User: Which surface of chlorite dismutase, from Hyphomicrobiales, does this nanobody cover, and what holds it there?
Target sequence: MPSHDNDNVTPVIFRACTFKEPEGRAAEITAVFPAELGAYDANTMSCYAHLGQHGICDVGWYIRTRPATPEEYADLKRELEAAPFGYRFKVYDRMQPWMRTARLAQERSLRGRGA
Starting nanobody sequence: QVQLVESGGGLVQAGGSLRLSCAVSGRTDSILAVGWFRQAPGKEREFVATIIWFIGKPLYADSVKGRFTISRDTAKNMVFLQMNSLKIEDTALYYCAVNTSPSYIQVGVAEDYNYWGQGTQVTVSS

The two are predicted to dock like this:
């Protein structure tokens, strides 16, 4: 597959979640895809955890996490950039307004198909 | 309350195909994901495949990628698992499961699914 310059970069925010783990454990690192609708409304986003777990998260979960440091997310980023995933990332440190707008547009498109 | 009924299991020779169905009924307006898990005798329950309901995104365990296909019919609240190139190792009781209300789910984790069917047996013979 041909690689895509800047026009095909995937926005990603790497988050660390400690509230599902015993206190003192290393944080679970999750790649959040903030411009990608996760489920049936725009408060949801798709995500991927380092242990190979695809998922859905919502904004309520997101705000309870913290940003992951580059050292913390390096392995997950490499995994997702390698085959078979092949992502080319633009890494953000926080949510941008246009990301929610993109999820809203996706939600409207899917609901219009069912109307 | 959500109710799940699996069907389509049976006996099939290795290399053959089966199509499993899961009918989802009750309060279905909050479905986030519908997945398939399986359990062979003496083994732990194992993730097979799931579909993220509203967007239709399928996700698979590595052991079934390329052989199994999950799909859904939103009008009928049905989920299907097409199983091709079946192997003896695929012999198991296959369960349909639904997740309806999380702020975060890991689609391969059985504990994240809150409604389960009774299962349908798939037996693959040589």
């Amino acid at each position: 597959m041909p690689s895509h310059d800047n026009d095909n970069v995937t926005p990603v925010i790497f988050r660390a979640c400690t509230f599902k783990e015993p206190e003192g454990r290393a944080a679970e690192i999750t790649a959040v895809f903030p411009a990608e609708l996760g489920a049936y409304d725009a408060n949801t986003m798709s995500c991927y955890a380092h242990l190979g777990q695809h998922g859905i998260c919502d904004v309520g979960w997101y705000i309870r996490t913290r940003p992951a440091t580059p050292e913390e997310y390096a392995d997950l980023k490499r995994e997702l950039e390698a085959a078979p995933f092949g992502y080319r990332f633009k890494v953000y440190d926080r949510m941008q307004p246009w990301m929610r707008t993109a999820r809203l547009a996706q939600e409207r498109s899917l609901r219009g198909r069912g109307a | 309350q959500v109710q799940l009924v699996e069907s389509g299991g049976g006996l099939v020779q290795a290399g053959g195909s089966l199509r499993l169905s899961c009918a989802v009924s009750g309060r279905t307006d909050s479905i986030l994901a519908v997945g398939w898990f399986r359990q062979a005798p003496g083994k732990e329950r194992e993730f097979v495949a799931t579909i993220i309901w509203f967007i239709g995104k399928p996700l698979y365990a590595d052991s079934v990628k390329g052989r199994f296909t999950i799909s859904r019919d939103t009008a009928k609240n049905m989920v299907f698992l097409q199983m091709n190139s079946l192997k003896i190792e695929d012999t198991a009781l296959y369960y349909c499961a639904v997740n309806t209300s999380p702020s975060y789910i890991q689609v391969g984790v059985a504990e994240d699914y809150n409604y389960w069917g009774q299962g349908t047996q798939v037996t693959v013979s040589s």

Advisor: It covers a mostly greasy face, made of a loop around the target's L37, A39 and Y40, a neighboring helix with L110 and R111, and a strand running from Q53 to D58. Numbering is sequential along each chain. In the nanobody, F54 and I55 of CDR2 sit on the loop and helix, with L32 of CDR1 beside them on A39 and Y40. I52 meets the target's I56. CDR3 lies along the strand: S103, I105 and V107 make backbone hydrogen bonds with D58, I56 and H54, while Y104 rests on C47, C57 and W61. Structures and outcomes alike are computed, not measured, so experiments could show different effects on binding.

User: Take this starting design as the baseline. Is binding gained or reduced with L59S, in CDR2?

Advisor: Neither; predicted binding is unchanged, and the baseline keeps L59. The leucine lies against the target's H54, whereas S59 touches Q53 instead. The binder's V107 loses its contacts with H54, but F47 and Y60 pick up new ones with Q53. A plausible reading is that these small losses and gains cancel out.

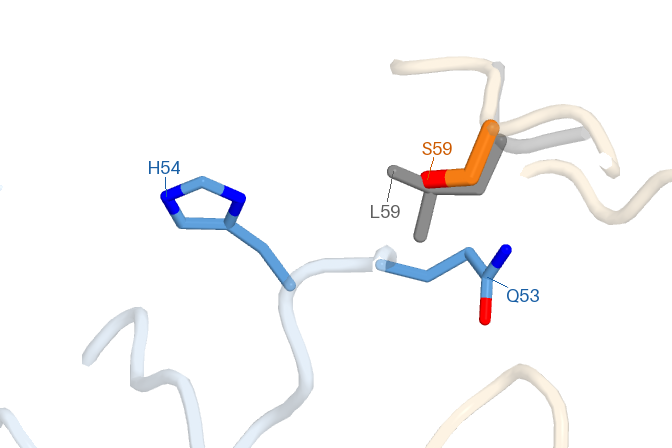
L59S in close-up, with the old side chain in gray, the new one in orange, and the target's Q53 and H54 in blue. Dashes in these pictures mark polar contacts in a single prediction; a bond that most other predictions lack is treated as absent in the text.

User: Does the nanobody bind the target better with S103L, in CDR3?

Advisor: No, worse, according to the prediction, so S103 stays. In the baseline, S103 contributes a backbone hydrogen bond with the target's D58. The model can't place L103 with confidence, so the fate of that bond is unclear. Leucine's greasy side chain probably gains little beside a charged aspartate.

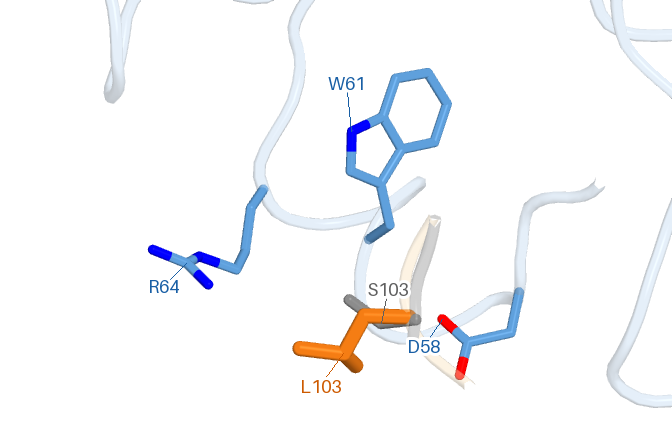
S103L in close-up, with the target's D58, W61 and R64.

User: Will the target be bound less tightly after Y104V, the next position along CDR3?

Advisor: Yes, less tightly, by the model's estimate, and the baseline is kept. Y104 lays its ring against the target's C47, C57 and W61. V104 has no reliable placement, so its own contacts can't be read. Valine is much smaller and has no ring, which likely leaves this patch poorly covered.

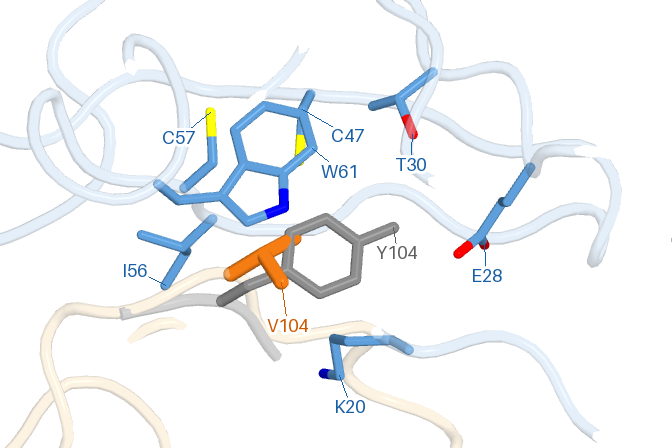
Y104V in close-up, with the target's K20, E28, T30, C47, I56, C57 and W61.

User: Does the design with both K57L and S103L bind the target more tightly than the baseline does?

Advisor: No, it is predicted to bind far less tightly, and neither edit is kept. K57, in CDR2, has no steady contact with the target in the baseline, while S103 has its backbone bond with D58. Neither new leucine is placed with confidence. S103L alone gives a smaller predicted loss, so K57L probably adds to the harm, perhaps by removing a positive charge. The contacts don't show how, and K57L isn't tested alone.

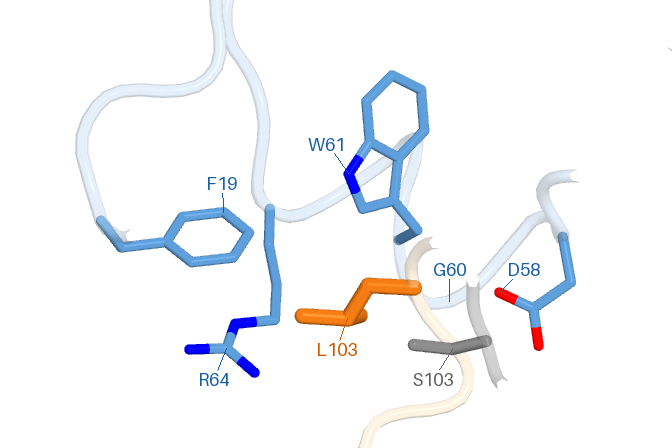
S103L in close-up, from the design that also carries K57L, with the target's F19, D58, G60, W61 and R64.

User: What is the net effect on binding when the baseline is altered to Y104M?

Advisor: A net loss in predicted binding, so Y104 remains. The tyrosine's contacts with the target's C47, C57 and W61 are again at stake, and the model is unsure where M104 goes. Methionine is longer than valine but equally lacks a ring. Since both replacements lose, an aromatic side chain seems to be what suits this patch.

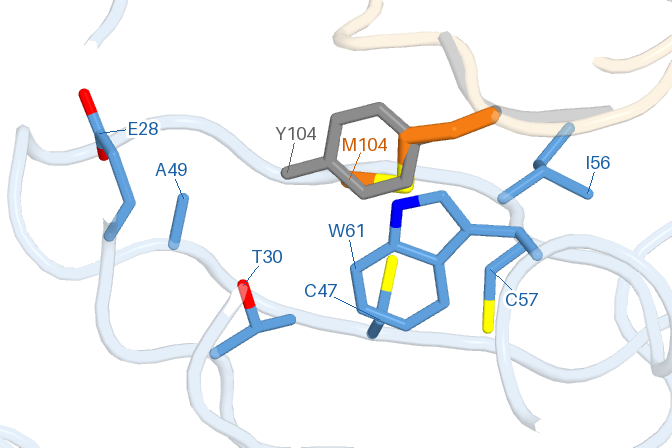
Y104M in close-up, with the target's E28, T30, C47, A49, I56, C57 and W61.

User: Is binding gained or reduced with P102V and S103R together?

Advisor: Neither; the prediction is about level, and the baseline doesn't change. R103 keeps the backbone hydrogen bond with the target's D58 and adds a salt bridge to it, as opposite charges allow. V102 only grazes Y40 and D58, much as P102 grazes D58. Elsewhere, the binder's V107 loses its backbone bond with H54, which may offset the new salt bridge. The pair doesn't reveal what either edit does alone.

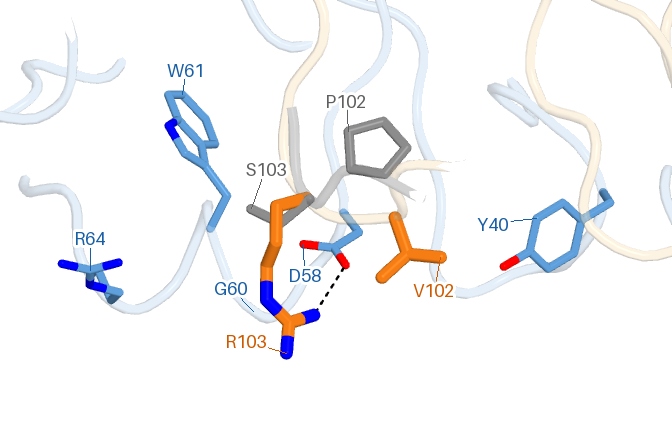
P102V and S103R in close-up, with the target's Y40, D58, G60, W61 and R64.

User: Does the nanobody bind the target better with L32W in CDR1 and L59N in CDR2?

Advisor: No, worse, on the model's reckoning, and both leucines stay. L32 sits on the target's A39 and Y40, and L59 on H54. Neither W32 nor N59 has a dependable position. Tryptophan may be too bulky for the space L32 fills, but the two edits come together, so the loss can't be pinned on either.

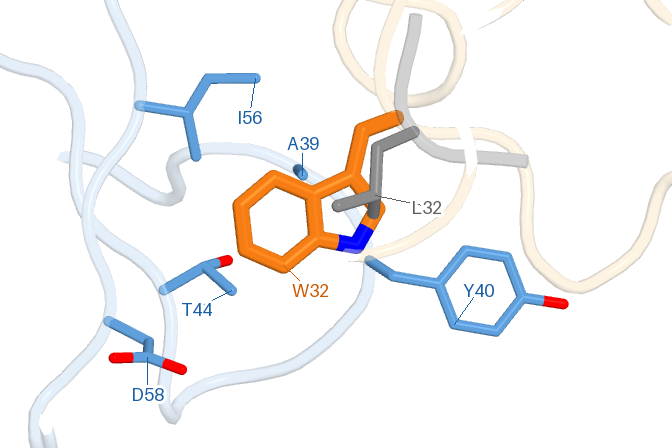
L32W in close-up, from the design that also carries L59N, with the target's A39, Y40, T44, I56 and D58.

User: Will the target be bound less tightly after F54R, in CDR2?

Advisor: Yes, less tightly, the model predicts, so F54 is retained. The phenylalanine touches the target's L37, A39, Y40, L110 and R111, a broad and largely greasy contact. R54 is not placed with confidence. A positive charge is likely a poor substitute for a greasy ring here, all the more so near the target's own R111.

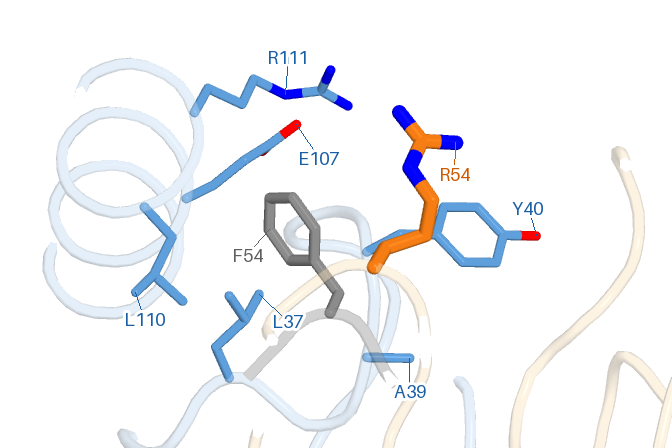
F54R in close-up, with the target's L37, A39, Y40, E107, L110 and R111.

User: Does the I52Q design, also changed in CDR2, bind the target more tightly than the baseline does?

Advisor: No, far less tightly, by prediction, and I52 stays. That isoleucine meets the target's I56, one greasy side chain against another. Q52 has no trustworthy placement. Glutamine is polar, and burying it against an isoleucine probably costs more than it returns.

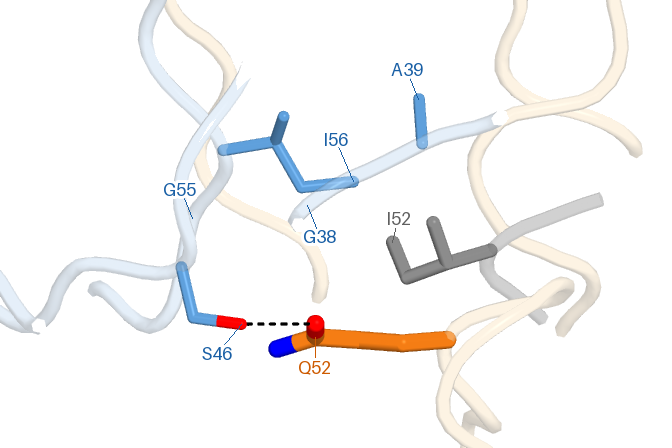
I52Q in close-up, with the target's G38, A39, S46, G55 and I56.

User: What is the net effect on binding when the baseline is altered with S103Y and Q106L, both in CDR3?

Advisor: A net gain in predicted binding, so Y103 and L106 both enter the new baseline. Y103 keeps the backbone hydrogen bond with the target's D58, spreads over F19, G60, W61 and R64, and hydrogen-bonds to R64. Q106 had a hydrogen bond to E28 and a contact with Q53; L106 gives up the bond and sits on R25, A49 and Q53. Y104 also gains a contact with T30. Tyrosine's large, partly polar ring probably helps at 103, but the gain belongs to the pair.

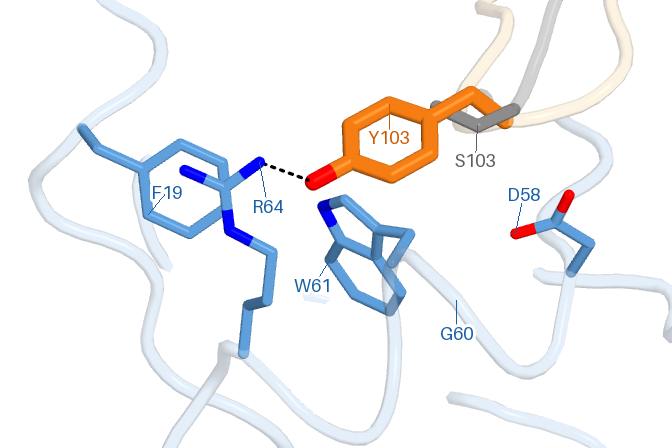
S103Y in close-up, from the design that also carries Q106L, with the target's F19, D58, G60, W61 and R64.

User: Starting from that new baseline, is binding gained or reduced with V107E?

Advisor: Reduced, and by a large margin in the prediction, so V107 stays. The valine rests on the target's H54 and shares a backbone hydrogen bond with it. E107 isn't confidently placed. A negative charge probably pays a price for leaving water here, where the valine needed no such payment.

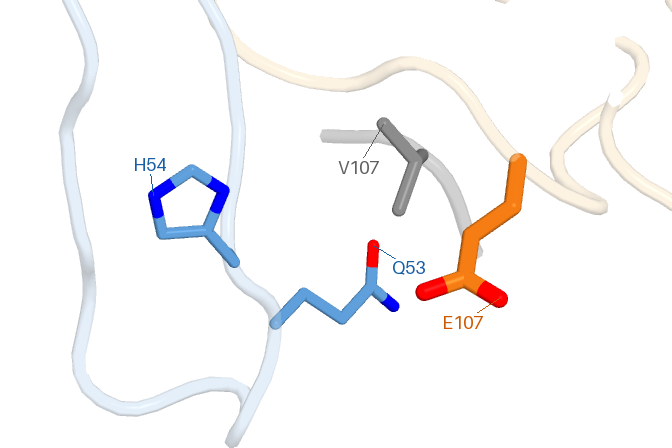
V107E in close-up, with the target's Q53 and H54.

User: Does the nanobody bind the target better with P102V, now as a single edit?

Advisor: Yes, better, the model predicts, and V102 joins the baseline. P102 lies against the target's T44, while V102 moves to Y40. Valine's greasy side chain may suit that tyrosine ring, though one exchanged contact explains the gain only in part. The earlier pairing with S103R was level, but that was in a different baseline, so the two results don't conflict.

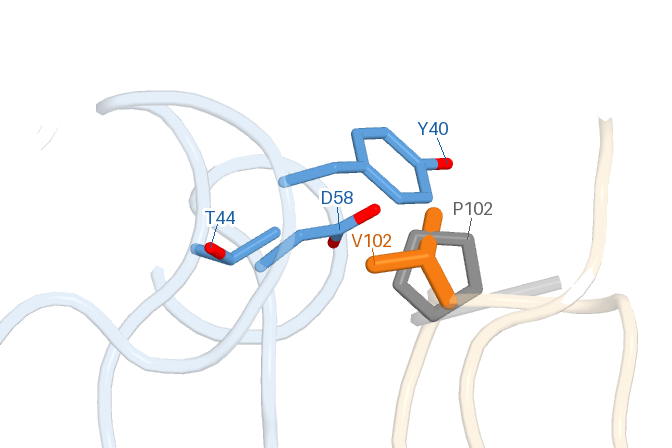
P102V in close-up, with the target's Y40, T44 and D58.

User: Will the target be bound less tightly after V107L?

Advisor: No, more tightly, as modelled, and L107 becomes part of the baseline. It keeps the valine's backbone hydrogen bond and contact with the target's H54, and adds contacts with G55 and I56. Leucine is slightly larger than valine and just as greasy, which likely accounts for the extra coverage. The gain comes despite two lost contacts elsewhere, L32 with A39 and V102 with Y40.

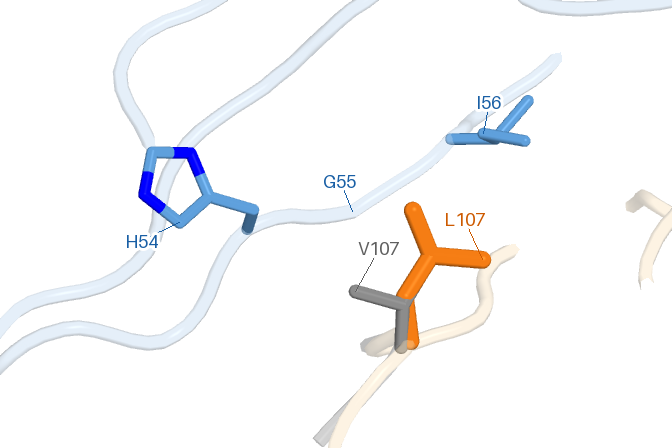
V107L in close-up, with the target's H54, G55 and I56.

User: Does the I55L design bind the target more tightly than the baseline does?

Advisor: No, just as tightly, by prediction, so the baseline keeps I55. Both side chains sit on the target's L37 and A39. Isoleucine and leucine have the same size and similar greasiness and differ mainly in where they branch, which seems to matter little at this spot.

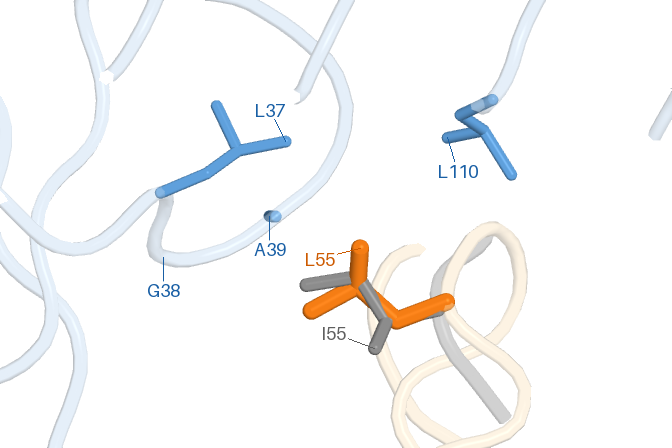
I55L in close-up, with the target's L37, G38, A39 and L110.

User: What is the net effect on binding when the baseline is altered to L106Y?

Advisor: A large net loss in predicted binding, so L106 stays. Y106 keeps the leucine's contacts with the target's A49 and Q53 and even adds a hydrogen bond to E28. Against that, the neighboring L107 loses its contact with H54. The bulkier ring may disturb its surroundings, but the listed contacts don't account for so large a drop.

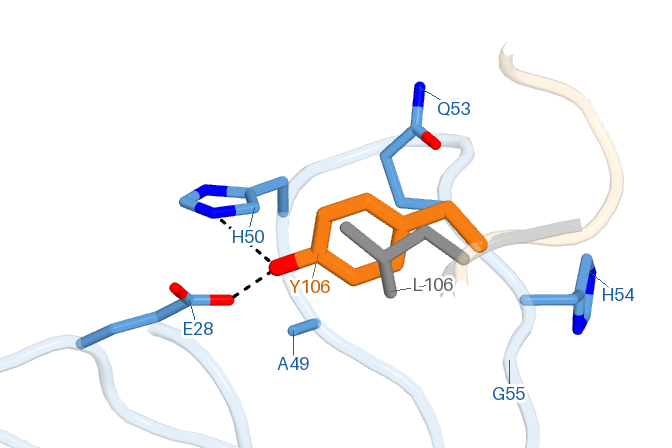
L106Y in close-up, with the target's E28, A49, H50, Q53, H54 and G55.

User: Is binding gained or reduced with L32I, in CDR1?

Advisor: Gained, according to the model, and I32 enters the baseline. L32 touches only the target's Y40 at this stage, whereas I32 touches both A39 and Y40. The two side chains are equally large and similarly greasy, so the difference probably lies in isoleucine's branched shape.

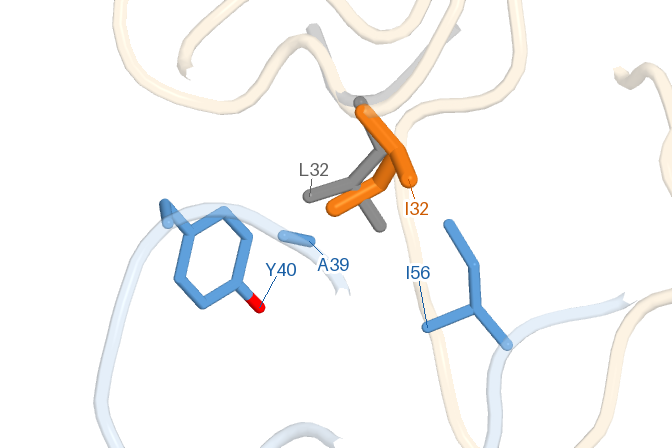
L32I in close-up, with the target's A39, Y40 and I56.

User: Which design is the best overall, and how does it compare with the start?

Advisor: The best is the one carrying L32I, P102V, S103Y, Q106L and V107L, and it is predicted to bind far better than the starting design. Its modelled interface is confident.
Final nanobody sequence: QVQLVESGGGLVQAGGSLRLSCAVSGRTDSIIAVGWFRQAPGKEREFVATIIWFIGKPLYADSVKGRFTISRDTAKNMVFLQMNSLKIEDTALYYCAVNTSVYYILLGVAEDYNYWGQGTQVTVSS

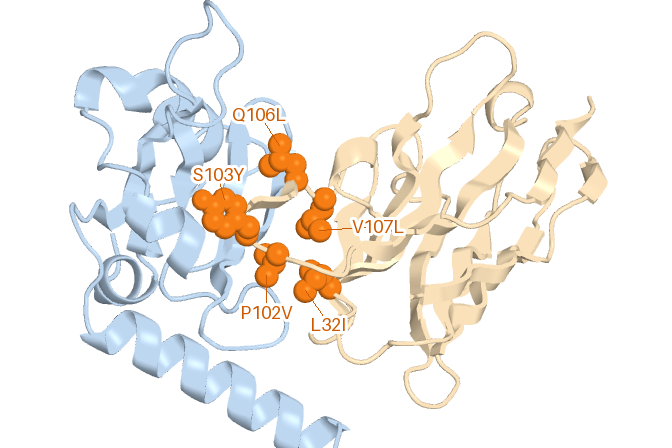
The whole final complex, with the target in pale blue, the nanobody in pale orange, and the side chains that differ from the start as orange spheres.

User: So what does this target want from a binder?

Advisor: The predictions favor greasy side chains over the target's loop and helix. F54 covers L37, A39, Y40, L110 and R111, and arginine in its place loses. I55 can be isoleucine or leucine. At 32, isoleucine is favored over leucine; tryptophan appears only in a losing pair, so doubt remains about it. I52 should stay greasy against I56, since glutamine is predicted to cost a great deal.

Along the strand, position 107 favors leucine over valine and disfavors glutamate, while keeping the backbone bond with H54. Position 104 seems to want an aromatic ring near W61, as neither valine nor methionine suffices. At 103, tyrosine reaches F19, W61 and R64, and leucine is disfavored, but tyrosine's benefit is known only together with Q106L. Leucine at 106 is clearly preferred to tyrosine. Valine at 102 helps once Y103 and L106 are present.

Two positions call for caution. K57 forms a salt bridge with the target's E36 in the final model, a reason to keep its positive charge, though its replacement was tried only alongside S103L. L59 tolerates serine, so it looks less critical, though asparagine there appears only in a losing pair. Above all, avoid putting charged or polar side chains where the binder meets the greasy loop or I56, and don't assume that an added hydrogen bond will repay a poor fit.